# Maturing a nanobody against a MoaD/ThiS family protein, one trial at a time

The target is a MoaD/ThiS family protein from Chloroflexota, and the binder is a nanobody.

Target sequence: MNIHLRLHGRLRDKLPAVQKGRVVLVLPEGATAAEVLAAVGLQDEYVLLAINEEHESELSQALQEGDSVEVFLPSAGG

Starting nanobody, the first parent, numbered sequentially along the chain: QVQLQESGGGLVQPGGSLRLSCSASGSVSPNMVLGWYRQALGKQRELVANITSTGIMIYIDSVKGRFTISRDNAKNMVYLQMNSLKPEDTAVYFCNAEQHARSLDDPDIHYWGQGTQVTVSS

Predicted starting complex, target first:
């Protein structure tokens, strides 16, 4: 199962700068957003997710082939 | 400390294949992500592929479908099968072991091999 990951803001520092926060993950079928976060070392961080531009997505949400997962830090001001 | 030793680089024609191997030794943690980075002349080092101990694979778009990463946890080996090689794949390829930091305020720890040259030229 192929997932397109995009890290935003300082989260892009989890990858070399040339990648601009973007990679493809290959996951087993039925994998969740929580497993995506673990793969890039974000399992212990409070982050916000958008899956296919749907905000407020849950970590337990099962992913599907070709899904786009975007990860954000919560706003410090809000 | 983790020590990494790469092998399998060489000169091939476009469309050819190579298989890179990396042996990891020392204090290898089961939580470490193993992988391959590359640096072409005059460019920044870039990720090629990573693999977690549970088999989650990460690829950059330019190698997806052509390169396959795998690991043998019992032997602490990681492999990169490179098929359909192109001149733009020419680079020094570095094996990497990565320990993710517990906080974004701390840097991730990387251990590097010495690199192996891959040259794709007619």
């Amino acid at each position: 199962m192929n997932i397109h990951l995009r890290l935003h803001g300082r989260l892009r520092d989890k990858l070399p700068a040339v990648q601009k926060g973007r990679v493809v993950l290959v996951l087993p079928e039925g994998a969740t957003a929580a497993e995506v976060l673990a793969a890039v070392g974000l399992q212990d961080e409070y982050v916000l997710l958008a899956i296919n531009e749907e905000h407020e997505s849950e970590l337990s949400q099962a992913l599907q082939e070709g899904d786009s997962v975007e990860v954000f830090l919560p706003s410090a001001g809000g | 400390q983790v020590q990494l030793q790469e092998s399998g680089g060489g000169l091939v024609q476009p469309g050819g294949s190579l298989r890179l191997s990396c042996s990891a030794s020392g204090s290898v943690s089961p939580n470490m992500v193993l992988g391959w980075y590359r640096q072409a002349l005059g460019k920044q080092r870039e990720l090629v592929a990573n693999i977690t101990s549970t088999g989650i694979m990460i690829y950059i778009d330019s190698v997806k479908g052509r390169f396959t990463i795998s690991r043998d946890n019992a032997k602490n080996m990681v492999y990169l099968q490179m098929n359909s090689l192109k001149p733009e794949d020419t680079a020094v390829y570095f094996c990497n072991a990565e320990q993710h930091a517990r906080s974004l305020d701390d840097p991730d720890i990387h251990y590097w091999g010495q690199g192996t040259q891959v040259t794709v030229s007619s």

Nothing here was measured in a laboratory: the structures are computed, and each effect was called from how a structure prediction model judged the interface.

Trial 1. The mutations were Tyr59Leu + Asp108Leu. Predicted binding was weaker than the parent's, so the starting design stayed the parent. In it, binder Tyr59 paired backbone to backbone with target Val24 and packed against Val26, while binder Asp108 formed a salt bridge with target Lys14. The model placed neither leucine dependably. An uncharged leucine cannot replace the salt bridge, which may be part of the loss.

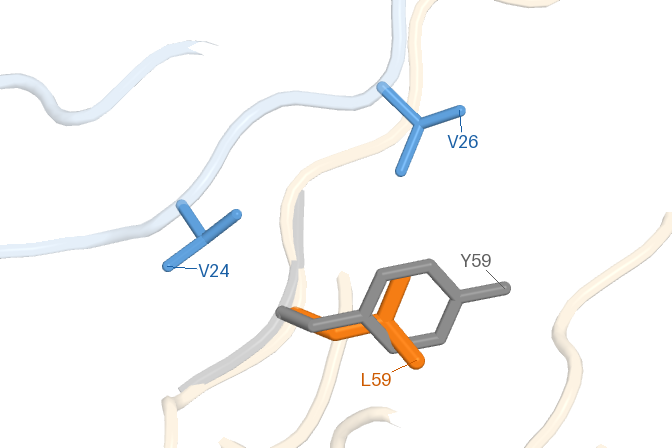
Tyr59Leu laid onto the earlier design's pose, with the old side chain in gray, the new one in orange, and target Val24 and Val26 in blue. Throughout, dashed lines are the polar contacts of just the one model drawn; some don't hold up in repeat predictions, and the text doesn't count them.

Trial 2. Gly55Asp + Ile56Gln were made in the starting design. The pair ranked far worse, and the parent was kept. Binder Ile56 had rested on target Leu27, Glu35 and Ala39, with Gly55 only grazing Val26. The new side chains had no reliable position in the model. A likely reason is that both mutations brought polar groups to a largely nonpolar patch.

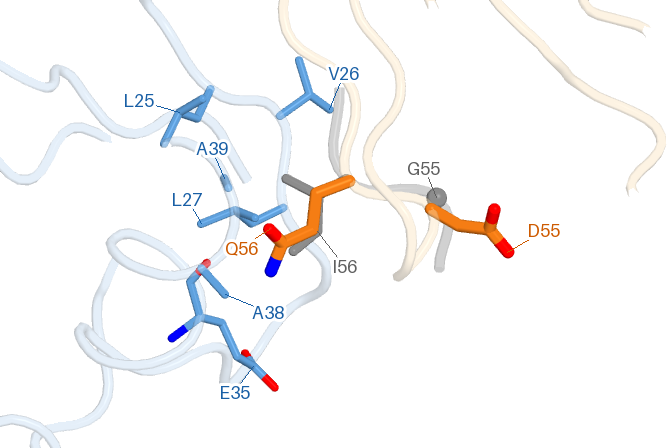
Gly55Asp and Ile56Gln, with target Leu25, Val26, Leu27, Glu35, Ala38 and Ala39.

Trial 3. Next came Ile56Tyr + Glu98Ser, again in the starting design. Predicted binding was essentially unchanged, and the parent stayed in place. Tyr56 kept the contacts with target Leu27, Glu35 and Ala39, and added Pro28 and a hydrogen bond to Glu35. Ser98 lost Glu98's slight touch on Lys14, and binder His100 lost its hydrogen bond to the backbone of Gly41. These gains and losses may have offset one another.

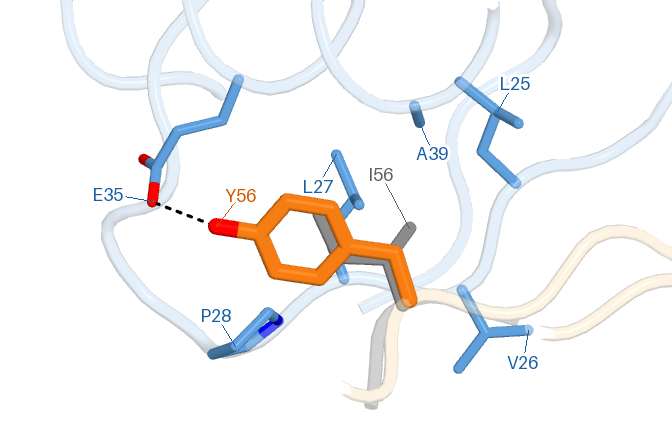
Ile56Tyr, with target Leu25, Val26, Leu27, Pro28, Glu35 and Ala39.

Trial 4. Gly55Glu + Met57Trp were tried on the same parent. They were predicted to destabilize the complex, and were not carried forward. Binder Met57 had paired through its backbone with target Val26 and covered that residue with its side chain. Neither replacement was confidently positioned. Bulky tryptophan and charged glutamate may both suit the surroundings of Val26 poorly, but the pair cannot show which mattered.

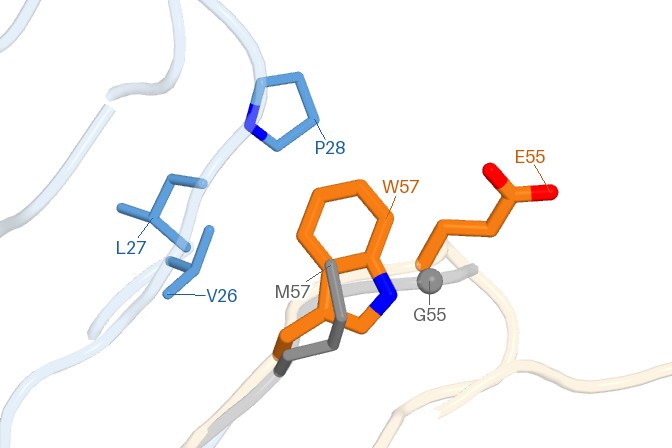
Gly55Glu and Met57Trp, with target Val26, Leu27 and Pro28.

Trial 5. The mutations were Ile58Leu + His100Phe, still in the starting design. Predicted binding was stronger, and this design became the parent. Leu58 held on to target Val23 and Leu25 but gave up Ala39. Phe100 gave up histidine's hydrogen bond to the Gly41 backbone, yet packed on Ala39 as well as Val40 and Gly41. The nonpolar aromatic ring probably suits that patch, though the two mutations were not tested apart.

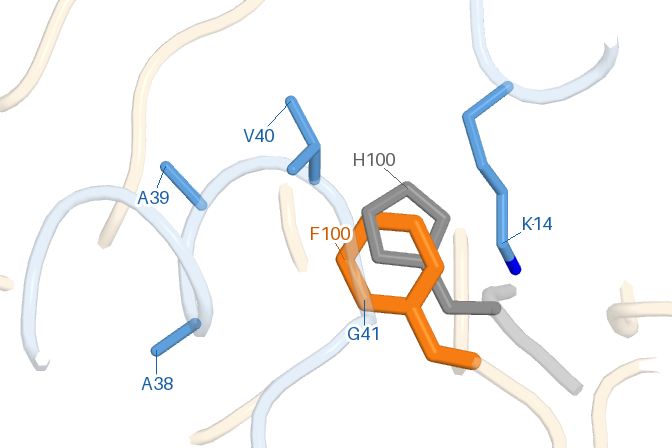
His100Phe, with target Lys14, Ala38, Ala39, Val40 and Gly41.

Trial 6. Met57Ile + Leu58Phe were added to the new parent. The result ranked worse, so the trial 5 design remained the parent. Ile57 preserved the backbone pairing with target Val26 but not methionine's packing on it. Phe58 still met Val23, but exchanged Leu25 for Gln19. The larger ring may have fitted this position less well than leucine.

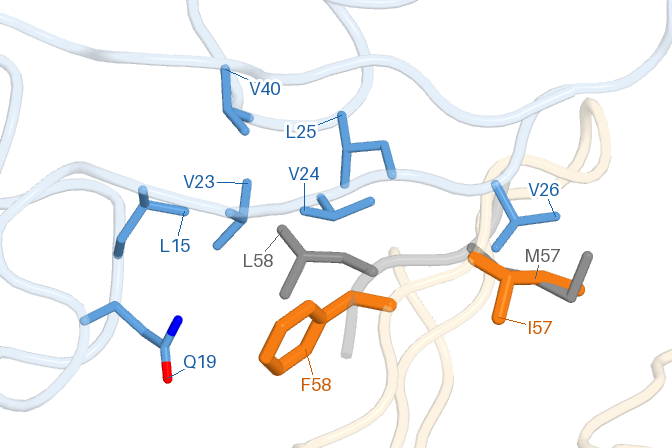
Met57Ile and Leu58Phe, with target Leu15, Gln19, Val23, Val24, Leu25, Val26 and Val40.

Trial 7. Here Phe100Leu + Ser103Pro were introduced into the trial 5 design. Predicted binding was greatly reduced, and the parent did not change. Binder Phe100 had covered target Ala39, Val40 and Gly41, while Ser103 merely brushed Glu45. The model settled on no trustworthy position for either new residue. Losing the aromatic ring may have contributed, but so may the rigid proline.

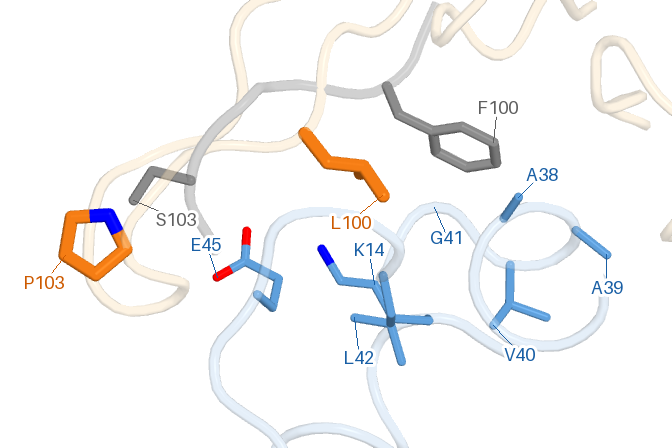
Phe100Leu and Ser103Pro, with target Lys14, Ala38, Ala39, Val40, Gly41, Leu42 and Glu45.

Trial 8. Arg102Lys + Asp106Tyr went into the same parent. Predicted binding was improved, and this version took over as the parent. The contacts at the mutated positions do not explain the gain: Lys102 kept only a light touch on target Glu45, losing the one on Asp44, and residue 106 had no steady target contact before or after. Elsewhere, binder Tyr37 now packed on Pro16, and the backbone pairing of Tyr59 with Val24 appeared again.

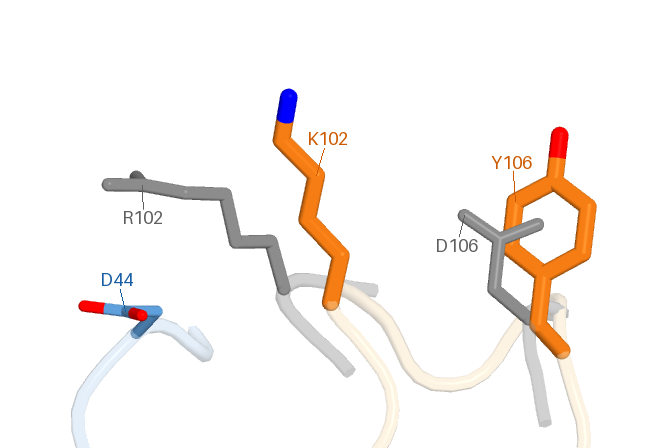
Arg102Lys and Asp106Tyr, with target Asp44.

Trial 9. Leu58Ile + Glu98Gln were then made in the trial 8 design. The pair was predicted to stabilize the complex, and it became the parent. Ile58, the residue found in the starting design, kept target Val23 and Leu25 and regained Ala39. Gln98, like Glu98, only skimmed Lys14. The branched isoleucine may fill the nonpolar site better than leucine, although a contribution from Gln98 cannot be excluded.

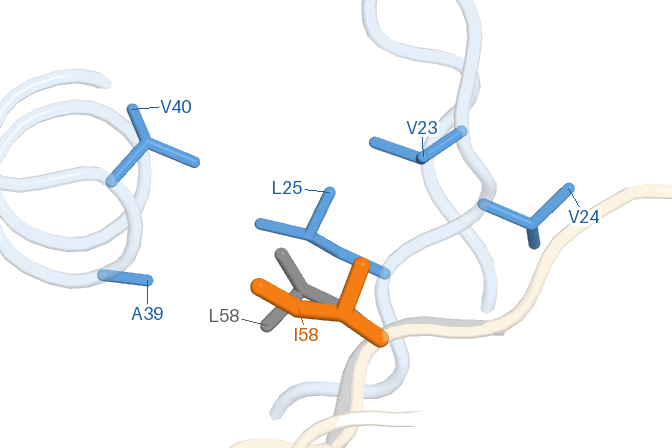
Leu58Ile, with target Val23, Val24, Leu25, Ala39 and Val40.

Trial 10. Met57Thr + Tyr59Arg were tested in the trial 9 design. Predicted binding was weaker, and that design remained the parent. Both positions kept their backbone pairing, with target Val26 and Val24, but neither side chain now packed on Val26. Arg59 instead packed on Val24 and hydrogen-bonded to Asn2. Binder Lys64 lost its own contacts with those two residues, so the arginine may simply have taken its place.

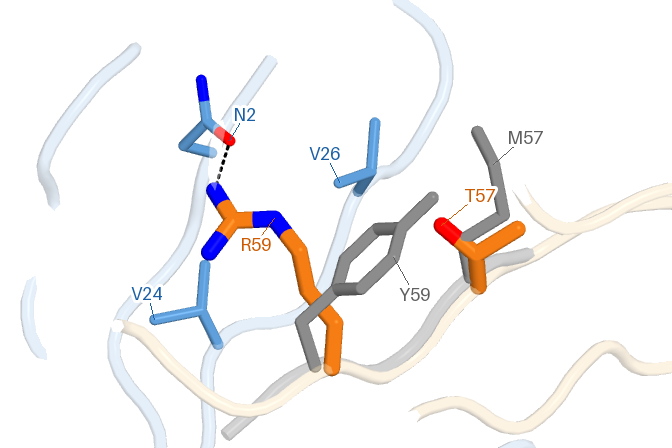
Met57Thr and Tyr59Arg, with target Asn2, Val24 and Val26.

Trial 11. Met57Lys + Asp108Trp were made in the same parent. This version ranked far worse and was set aside. The parent's Met57 covered target Val26, and its Asp108 held the salt bridge with Lys14. Neither new side chain could be placed with confidence. Tryptophan has no charge to offer Lys14, a plausible part of the loss, while Lys57 put a charge beside a nonpolar valine.

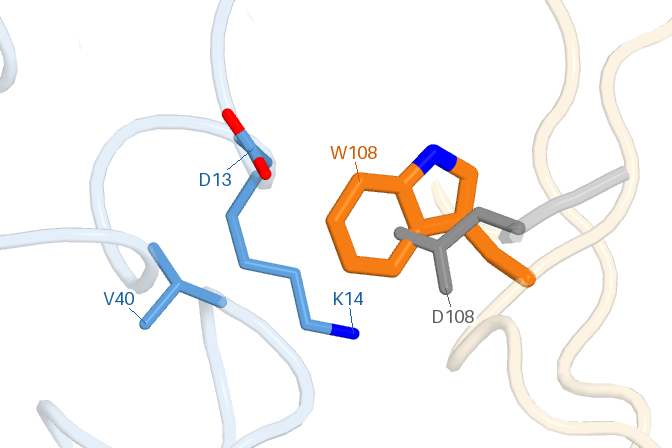
Asp108Trp laid onto the earlier design's pose, with target Asp13, Lys14 and Val40.

Trial 12. The trial 9 design next received Ser103Lys + Leu104His. The complex was predicted to be strongly destabilized, and the parent was retained. Leu104 had hydrogen-bonded through its backbone to target Arg10 and Glu45 while packing on Leu11, Glu45 and Leu73. His104 added a side-chain hydrogen bond to Glu45, but lost the one to Arg10 and the packing on Leu11. The more polar ring probably suits this partly nonpolar site less well.

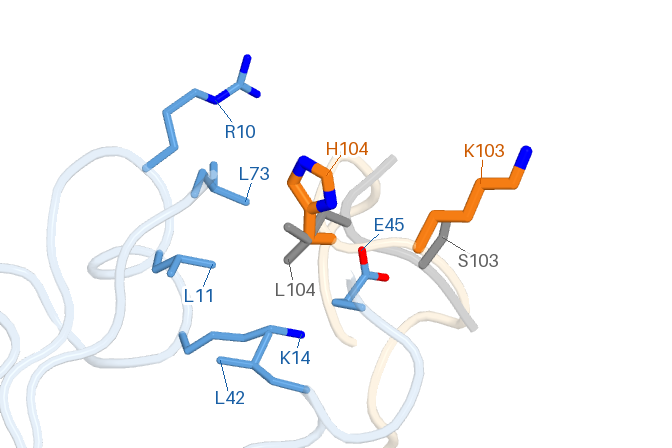
Ser103Lys and Leu104His, with target Arg10, Leu11, Lys14, Leu42, Glu45 and Leu73.

Trial 13. Ser103Gly + Asp105Tyr were made in the unchanged parent. Predicted binding fell sharply, and the mutations were dropped. Gly103 gained a backbone hydrogen bond to target Glu45, while neighboring Leu104 lost its own. Tyr105 packed on Arg10, which Asp105 had touched only lightly in this parent. Removing a negative charge near that arginine may have cost more than the new packing returned.

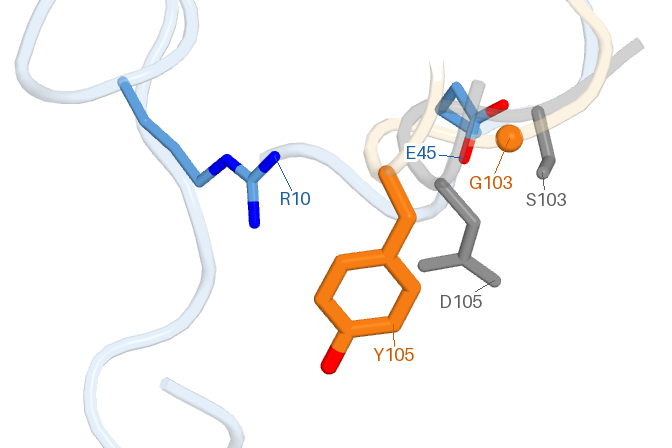
Ser103Gly and Asp105Tyr, with target Arg10 and Glu45.

Trial 14. Ile56Ser + Ser103Gly were applied to the trial 9 design. The pair ranked far worse, leaving the parent in place. Ile56 had packed on target Leu27 and Ala39, whereas Ser56 made only faint contact there. As in trial 13, a backbone hydrogen bond to Glu45 moved from Leu104 to Gly103. The small, polar serine probably covers the nonpolar patch too thinly, but Gly103 may share the blame.

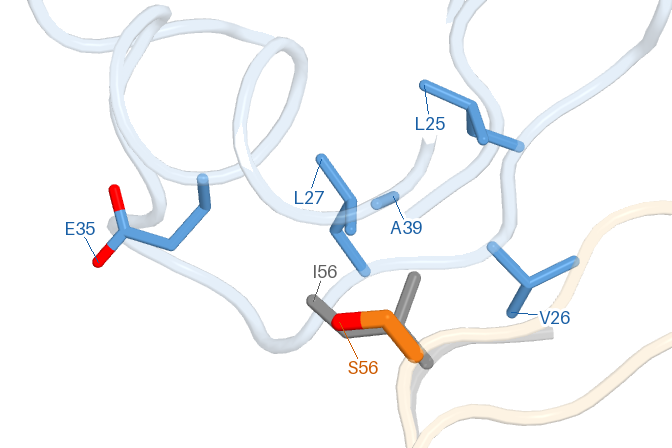
Ile56Ser, with target Leu25, Val26, Leu27, Glu35 and Ala39.

Trial 15. Val33Pro + Gln98Arg were combined in the same parent. Predicted binding was much weaker, and the parent was kept. Arg98 gained a hydrogen bond to the backbone of target Lys14, and Pro33 lightly touched Ala39, which Val33 had not reached. Against this, Leu104 lost its backbone hydrogen bond to Glu45, and binder Ile60 no longer packed on Gln19. Placing arginine near the like-charged Lys14 may have been unfavorable.

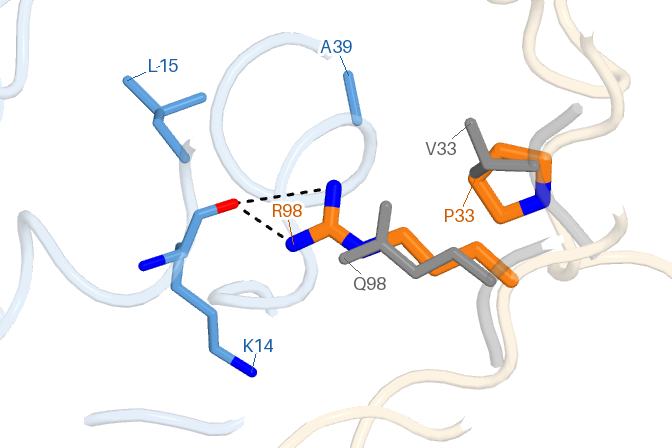
Val33Pro and Gln98Arg, with target Lys14, Leu15 and Ala39.

Trial 16. Tyr59Phe + Asp108Val were introduced into the trial 9 design. They ranked far worse, and the parent stood. Tyr59 had paired with target Val24 and packed on Val26, and Asp108 had bridged to Lys14. The model found no dependable arrangement for either replacement. Valine cannot supply the charge that Lys14 had met, while the part played by losing tyrosine's hydroxyl remains unclear.

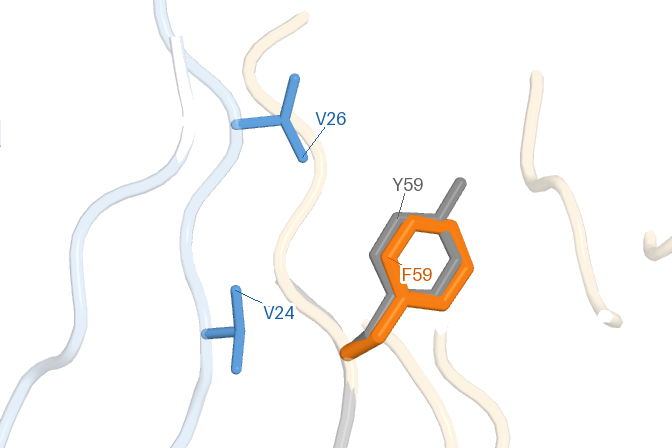
Tyr59Phe laid onto the earlier design's pose, with target Val24 and Val26.

The best design overall was the one from trial 9, predicted to bind far better than the start. It differs from the start by Glu98Gln + His100Phe + Arg102Lys + Asp106Tyr, with Ile58 back in its original form.

Best design: QVQLQESGGGLVQPGGSLRLSCSASGSVSPNMVLGWYRQALGKQRELVANITSTGIMIYIDSVKGRFTISRDNAKNMVYLQMNSLKPEDTAVYFCNAQQFAKSLDYPDIHYWGQGTQVTVSS

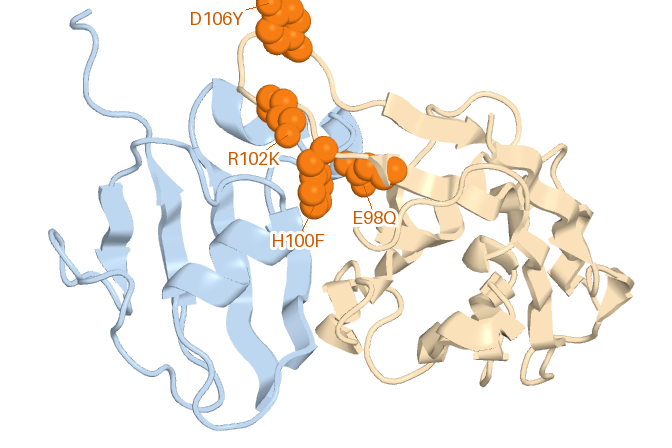
The whole final complex, with the target in pale blue, the binder in pale orange, and the side chains that differ from the start as orange spheres.

What this target wants from a binder

The predictions favor a nonpolar surface framed by a few well-placed charges. Binder residues 56 and 58 face target Leu27, Ala39, Val23 and Leu25. Isoleucine served at both; tyrosine was tolerated at 56, while glutamine and serine there appeared only in pairs that ranked far worse. At 100, phenylalanine is favored over Ala39, Val40 and Gly41.

Binder residues 57 and 59 pair by backbone with target Val26 and Val24, and their side chains cover Val26. Methionine and tyrosine are the safest choices, since every replacement tried came in a losing pair. Leu104 combines backbone hydrogen bonds with nonpolar packing and is best kept. Asp108 offers Lys14 an opposite charge, and leucine, tryptophan and valine all came in weaker designs. Asp105 near Arg10 also seems worth keeping, on thinner evidence.

The predictions advise against acidic residues at 55, arginine at 98, and changes to Ser103, though each was tested only alongside another mutation. The benefit of Lys102 and Tyr106 is likewise known only for the pair, and their contacts do not explain it.